# Stepwise changes to an antibody Fv against a Fur family regulator

The target was a Fur family transcriptional regulator from Eubacteriales.

Target sequence: MIYSKQRELILKAVLENRVHPTADAVFSFLKPDHPELSLATVYRNLNQLAKNGLLIKIPVPGGADHFDGTLEPHYHMICEKCGAMVDVPREYVPPFDHEFEEKTGCRISGHAILFYGTCKHCASSAKASS

Starting Fv: VH: EVQLVQSGAEVKKPGASVKVSCKASGYISTNDVVHWVRQAPGQGLEWIGGIVRLFSITFYRRKFQGRVTMTADTSTSTVYMELSSLRSEDTAVYYCARKITRYTRRNYWGQGTLVTVSS VL: DVQVTQSPSSLSASVGDRVTITCRSSESLLYSNSRNYLSWYLHKPGKAPQLLIYEASYRASGVPDRFSGSGSGTDFTLTISSLQPEDFATYYCQQGDYYYWTFGQGTKVEIK

The two are predicted to dock like this:
């Protein structure tokens, strides 16, 4: 009842391919060895794993969700040149939750940050061509 | 403070199986991984595998694949590691360990369980 | 599979000595979030392993200041600045995220 071979397989595919895959990418990783697996099954299990804290789901406005097996708190950036998703260490963002609470009287239960920019590789290529 | 309490020492004959339990004395999340590590006499620490209690997802070191089975009882906060087809080389102290979800500052270790495999 | 290898396998030292142990990984342990997933443990016979250092350089709760970790990527170092009588033990580096662990073969620190 609790155990699912497909769910275990899908989790391990993300853990072995730490490239912030989409459901389509995970399906492509698994399809050669598991032709019976459907994209719908992959997507359902990825969402269930994320809901239960075994993965992080990274929503992308206007795009497909990405999934991350690196559970320590951090943020992400989307490269506007190549579409790659880049990890952003949490300590690069000043801790502003407490200031918000102090100034407004609200209580912050969490936040999410997605950066947009140019990744190191794309920035290096542009610099080299100039 | 969370404590991990393991079952007592066991003496087994070659070819038998052993099942070691690890019970948390406090709350642990079902999506935590409980790891199993052993140390044979004169040897280093050796990772055996781990289990996520939620969905009973297991990770086994290749060396133990086929001989080890990890199970969980979420209602009692207890995890089990069973090692079959025992050999004298499997004589070791077996530890369970738990890492706090999303934090790496602190692990919790059981007291260890001596398993002796002798003729 | 990620392999981690320690050097030396053993060493003899006196109380007050500075001790340095190295750990080399077959793959980079520096994830793109700028964290190194490398830990150091102390282990004495009859006791559970004790976490000393996590993420290459952070001391675990209750660990004395004489223990420090450094390094990044594939090369890591544990330093004990002034060895104490309770520090004679076997030390392990450990690669691992939340799900998968690998231990080095260990470094035994013995009294000279």
């Amino acid at each position: 009842m609790i155990y699912s071979k497909q769910r275990e397989l899908i989790l391990k595919a993300v853990l072995e391919n730490r490239v912030h895959p989409t459901a389509d990418a995970v399906f492509s990783f698994l399809k050669p060895d598991h032709p019976e697996l459907s994209l719908a099954t992959v997507y359902r299990n990825l969402n269930q794993l994320a809901k239960n804290g075994l993965l992080i789901k990274i929503p992308v406005p206007g795009g497909a969700d990405h999934f991350d097996g690196t559970l320590e708190p951090h943020y992400h950036m989307i490269c506007e040149k190549c579409g790659a998703m880049v990890d952003v260490p949490r300590e690069y963002v000043p801790p502003f939750d407490h200031e918000f609470e102090e100034k407004t009287g609200c209580r912050i239960s969490g936040h999410a940050i997605l950066f947009y920019g140019t990744c190191k590789h794309c920035a290096s290529s542009a610099k080299a061509s100039s | 403070e969370v404590q991990l309490v393991q079952s007592g020492a066991e003496v087994k004959k070659p070819g038998a199986s052993v099942k070691v339990s690890c019970k948390a004395s406090g709350y642990i999340s079902t999506n935590d991984v409980v790891h199993w590590v052993r140390q044979a006499p004169g040897q280093g620490l050796e990772w055996i595998g781990g289990i996520v209690r939620l969905f009973s997802i297991t990770f086994y070191r290749r060396k133990f694949q086929g001989r080890v089975t990890m199970t969980a009882d979420t209602s009692t906060s207890t995890v089990y590691m069973e090692l079959s087809s025992l050999r004298s080389e499997d004589t070791a102290v077996y530890y369970c360990a738990r890492k706090i979800t999303r934090y790496t500052r602190r692990n919790y270790w059981g007291q260890g369980t001596l398993v002796t495999v002798s003729s | 599979d990620v392999q981690v290898t320690q050097s030396p396998s053993s060493l003899s030292a006196s109380v007050g000595d500075r001790v340095t142990i190295t750990c080399r990984s077959s793959e980079s342990l520096l994830y793109s979030n700028s964290r190194n997933y490398l830990s150091w443990y102390l282990h004495k016979p009859g006791k559970a392993p004790q976490l000393l250092i996590y993420e290459a350089s952070y001391r675990a709760s209750g660990v004395p200041d004489r223990f420090s970790g450094s390094g990044s990527g594939t090369d890591f170092t544990l330093t004990i600045s002034s060895l104490q009588p309770e520090d004679f033990a076997t030390y392990y580096c450990q690669q691992g995220d939340y799900y998968y662990w690998t231990f080095g073969q260990g470094t035994k620190v013995e009294i000279k």

All structures and binding outcomes described here were computed, not measured.

Step 1. The change L:N33S brought a predicted gain in complex formation. (H: and L: mark the Fv's heavy and light chains, each numbered sequentially; target residues have no prefix.) In CDR-L1, the asparagine had rested against H74 and D87, whereas serine only grazed D87. A smaller side chain may have let the loop settle more easily. The variant became the incumbent.

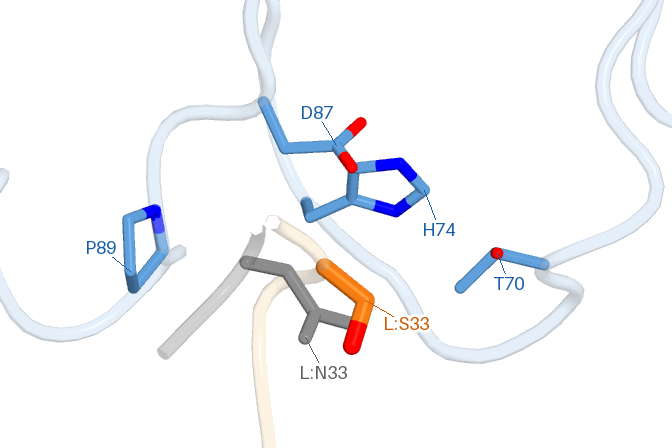
L:N33S near T70, H74, D87 and P89, with the old side chain gray, the new one orange and target residues blue. In every panel, a dashed line is a polar contact in that particular model; only those that persist from model to model count as bonds in the text.

Step 2. Together, H:F59V and L:Y99L sharply lowered predicted binding. H:F59 in CDR-H2 had lain against K12 and L15, while L:Y99 in CDR-L3 had covered L11 and L15 and hydrogen-bonded to the L54 backbone. The variant could not be placed reliably and was discarded. Smaller aliphatic groups probably covered this helix poorly, though neither change was isolated.

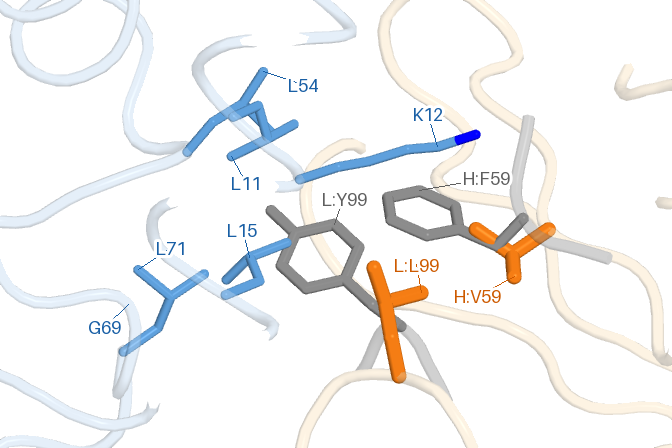
L:Y99L and H:F59V near L11, K12, L15 and L54.

Step 3. Modelled engagement by the variant carrying H:I57H and L:S33H waned greatly, and the incumbent stood. H:I57 in CDR-H2 had contacted E8 and L11, and L:S33 had brushed D87. No dependable pose emerged. Histidine may have been too polar beside L11, too bulky in CDR-L1, or both.

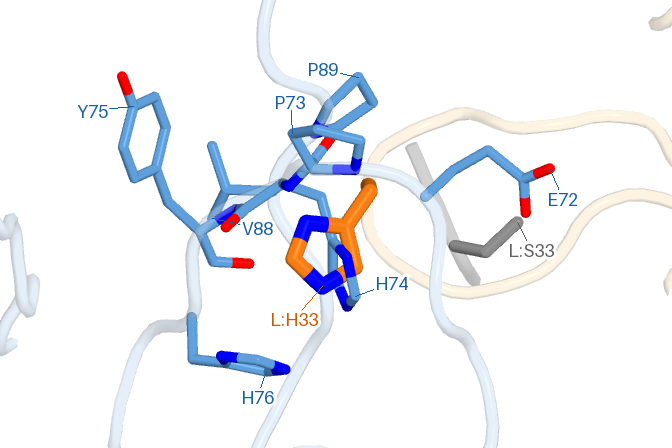
L:S33H, overlaid on the earlier pose, near H74, V88 and P89.

Step 4. For L:Y37W with L:Y100H, the prediction was essentially flat. In CDR-L1, tryptophan exchanged a hydrogen bond to E72 for contact with R18; in CDR-L3, histidine gave up the tyrosine's contact with L15. Elsewhere, L:R35 gained a salt bridge to E91. Gains and losses may have balanced, and neither change was kept.

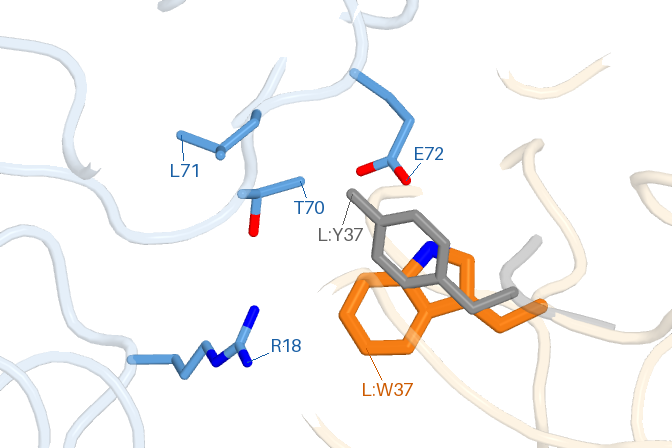
L:Y37W near R18, T70, L71 and E72.

Step 5. The computed consequence of H:S29D with H:R102K was a gain in binding, and both were carried forward. Neither position, in CDR-H1 and CDR-H3 respectively, touched the target steadily before or after. L:R35 acquired a salt bridge to E91, while H:N31 lost contact with L54. These indirect shifts did not clearly explain the improvement.

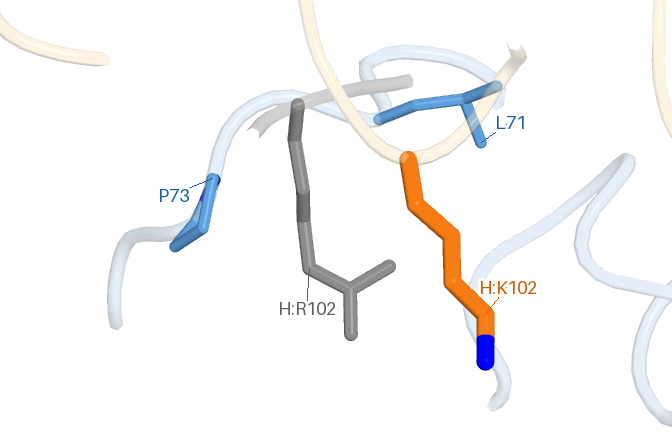
H:R102K with L71 and P73.

Step 6. Here H:T101N and L:R35Y lowered expected binding severely, and the pair was rejected. H:T101 in CDR-H3 had lightly touched G53, L54 and L71; L:R35 in CDR-L1 had met E72 and paired with E91. With no trustworthy pose, either a more polar group beside the leucines or the lost charge could have been responsible.

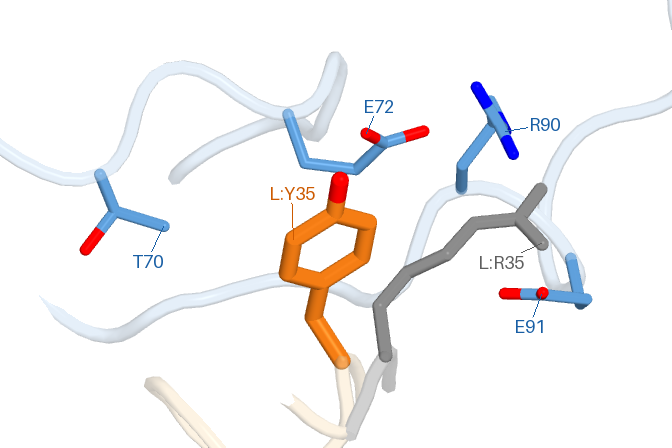
L:R35Y, overlaid on the earlier pose, near T70, E72, R90 and E91.

Step 7. Predicted engagement by the L:Y99I variant fell steeply, leaving the incumbent in place. Tyrosine had combined packing against L15 with a hydrogen bond to the L54 backbone; the isoleucine variant found no convincing placement. Since leucine had also fared badly here, alongside H:F59V, hydrophobicity alone seemed insufficient. The ring, its hydroxyl or both probably mattered.

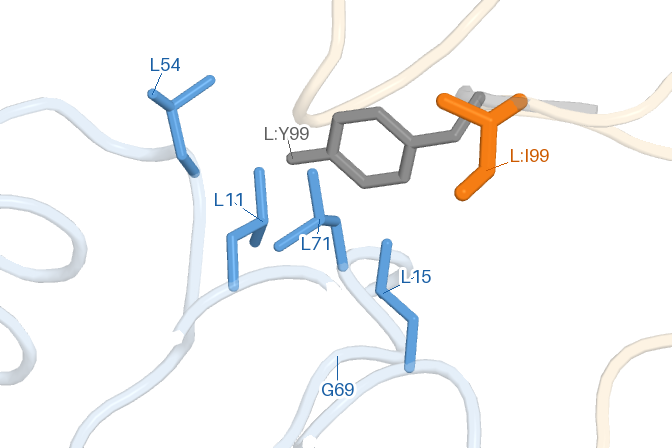
L:Y99I, overlaid on the earlier pose, near L11, L15 and L54.

Step 8. For H:L54G with L:R35Y, predicted binding was up, giving a new incumbent. In CDR-H2, leucine's contact with N52 gave way to a backbone-to-backbone hydrogen bond with M1, perhaps permitted by glycine's flexibility. L:Y35 lost the E91 salt bridge but spread across T70, E72, P73 and R90 and hydrogen-bonded to the P73 backbone. Neither change could be credited alone, but the tolerance of tyrosine here cast suspicion on H:T101N in step 6.

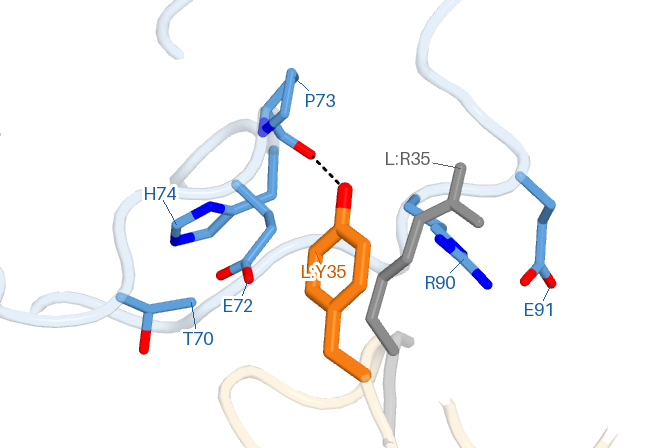
L:R35Y near T70, E72, P73, R90 and E91.

Step 9. L:Y58R with L:Y100F made no appreciable difference to modelled complex formation, and neither was retained. L:Y58 in CDR-L2 had hydrogen-bonded to R90, and L:Y100 had skimmed K12, L15 and E16. Neither replacement held a steady contact, which suggested that these interactions were dispensable.

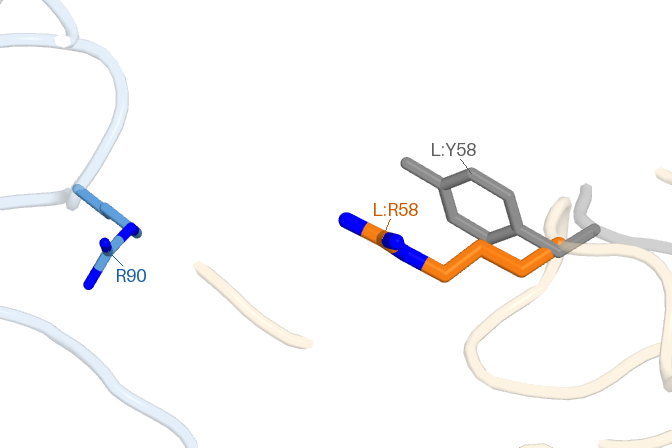
L:Y58R with R90.

Step 10. H:T58S and L:Y35F kept predicted binding about steady, so the incumbent remained. H:T58 in CDR-H2 had bonded to K12 through its backbone, as serine still did. Phenylalanine, lacking the hydroxyl, lost the bond to P73 but lay against T70, E72, H74 and R90, while L:S32 ceased packing against H74. The ring therefore seemed more important than its hydroxyl.

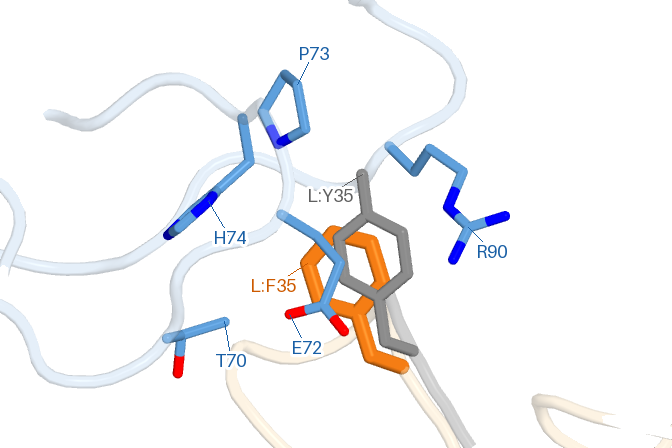
L:Y35F near T70, E72, P73, H74 and R90.

Step 11. Computed engagement by the H:K102R variant persisted almost unchanged, and lysine stayed. Neither residue contacted the target steadily, although a salt bridge between L:E55 and R90 disappeared. This neutral reversion hinted that H:S29D had mattered more in step 5, but the background had since changed.

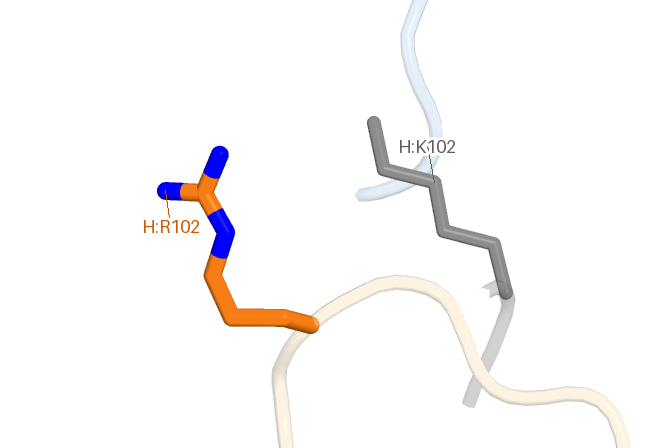
H:K102R, with the old binder overlaid on the new pose and no target residue close enough to draw.

Step 12. The call for H:Y103R with L:A60E was a rise in predicted binding, and both entered the incumbent. These CDR-H3 and CDR-L2 positions made no stable target contact in either form, so the contacts left the gain unexplained. Altered loop conformation or longer-range electrostatics remained possibilities.

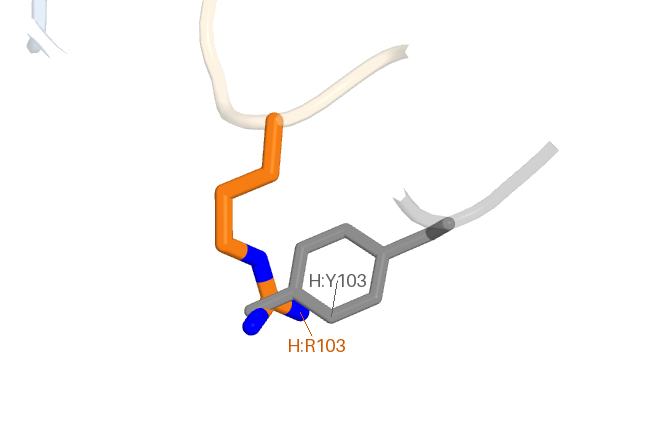
H:Y103R, with the old binder overlaid on the new pose and no target residue within drawing range.

Step 13. H:F55L with L:S32R produced a loss in modelled complex formation and was set aside. In CDR-H2, leucine kept the ring's contacts with M1 and L54 but not R7 and N52, and the bond from H:G54 to M1 vanished. In CDR-L1, arginine traded serine's hydrogen bonds to T70 and H74 for bonds to H20 and the R18 backbone, plus a salt bridge to D68. L:Y31 lost R18, while L:Y99 and L:Y100 gained packing against L54 and L15, respectively. The new contacts apparently did not repay those surrendered.

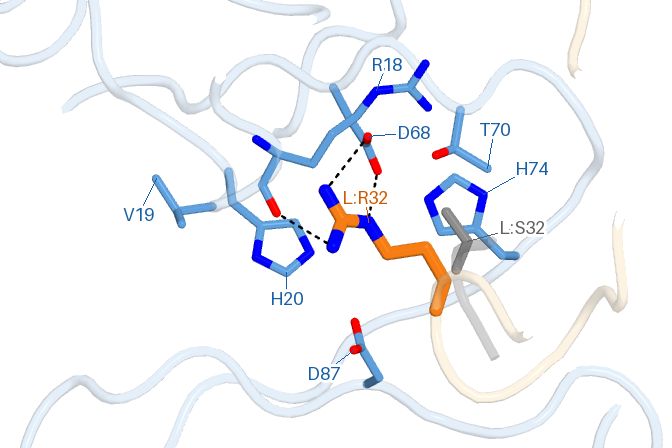
L:S32R near R18, H20, D68, T70, H74 and D87.

Step 14. Here H:N31T and L:S32H lowered predicted binding, and the incumbent was kept. In CDR-H1, threonine touched L54 but lacked asparagine's hydrogen bond to the N52 backbone. Histidine bonded to T70 and D87 instead of T70 and H74, and neighbouring L:Y31 and L:S33 lost contact with R18 and P89. Both larger replacements of L:S32 had thus accompanied losses, possibly by disturbing the loop, though neither was tested alone.

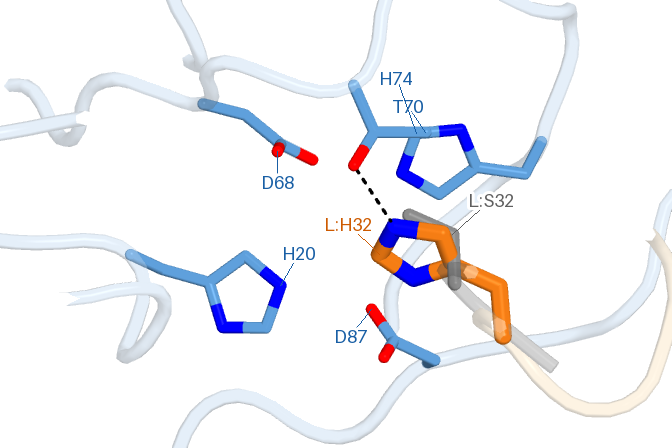
L:S32H near T70, H74 and D87.

Step 15. Expected engagement by the L:Y37W variant stayed much the same, and the change was not adopted. Tyrosine had touched and hydrogen-bonded to E72, whereas tryptophan leaned on T70. As in step 4, aromatic packing appeared able to stand in for that bond.

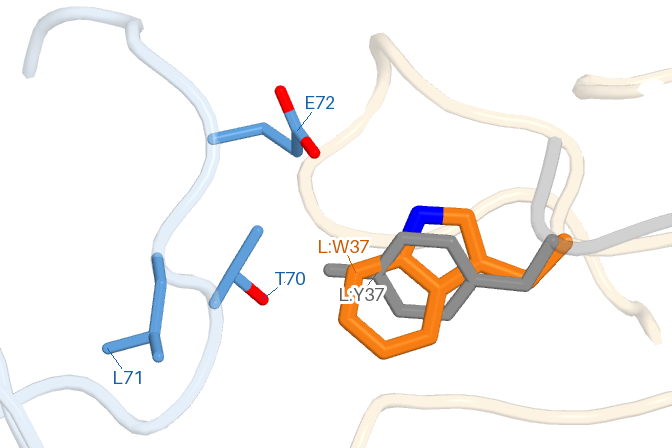
L:Y37W near T70, L71 and E72.

The best design was the incumbent from step 12, carrying H:S29D, H:L54G, H:R102K, H:Y103R, L:N33S, L:R35Y and L:A60E. It was predicted to bind far better than the starting Fv, with moderate confidence in its interface.

Final Fv: VH: EVQLVQSGAEVKKPGASVKVSCKASGYIDTNDVVHWVRQAPGQGLEWIGGIVRGFSITFYRRKFQGRVTMTADTSTSTVYMELSSLRSEDTAVYYCARKITKRTRRNYWGQGTLVTVSS VL: DVQVTQSPSSLSASVGDRVTITCRSSESLLYSSSYNYLSWYLHKPGKAPQLLIYEASYRESGVPDRFSGSGSGTDFTLTISSLQPEDFATYYCQQGDYYYWTFGQGTKVEIK

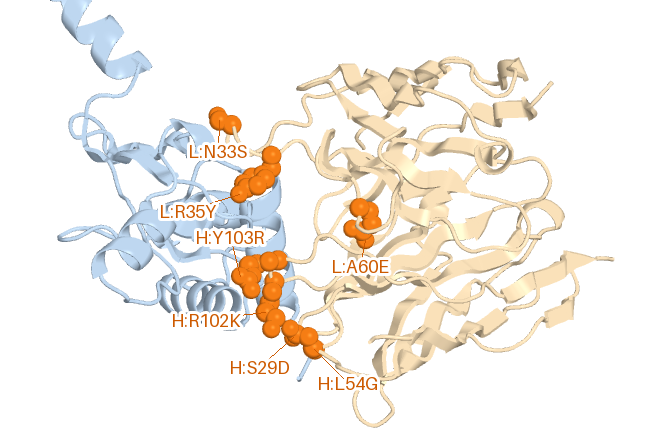
The final complex, with the target pale blue, the binder pale orange and side chains differing from the start as orange spheres.

Overall, the predictions favoured aromatic coverage of two target surfaces. Around L11, L15 and L54, the clearest preference was for L:Y99, with its ring and its hydrogen bond to the target backbone. Paired changes also supported aromatic H:F55 and H:F59, hydrophobic H:I57, hydrogen-bonding H:N31 and flexible H:G54. Around T70 to H74 and D87 to R90, the predictions favoured small polar side chains at L:S32 and L:S33, and either tyrosine or phenylalanine at L:35. L:Y37, L:Y58 and L:Y100 tolerated the replacements tried. The models argued against aliphatic substitutes for L:Y99 and, less certainly, against shrinking the CDR-H2 rings, enlarging L:S32 or L:S33, and replacing H:T101 with asparagine.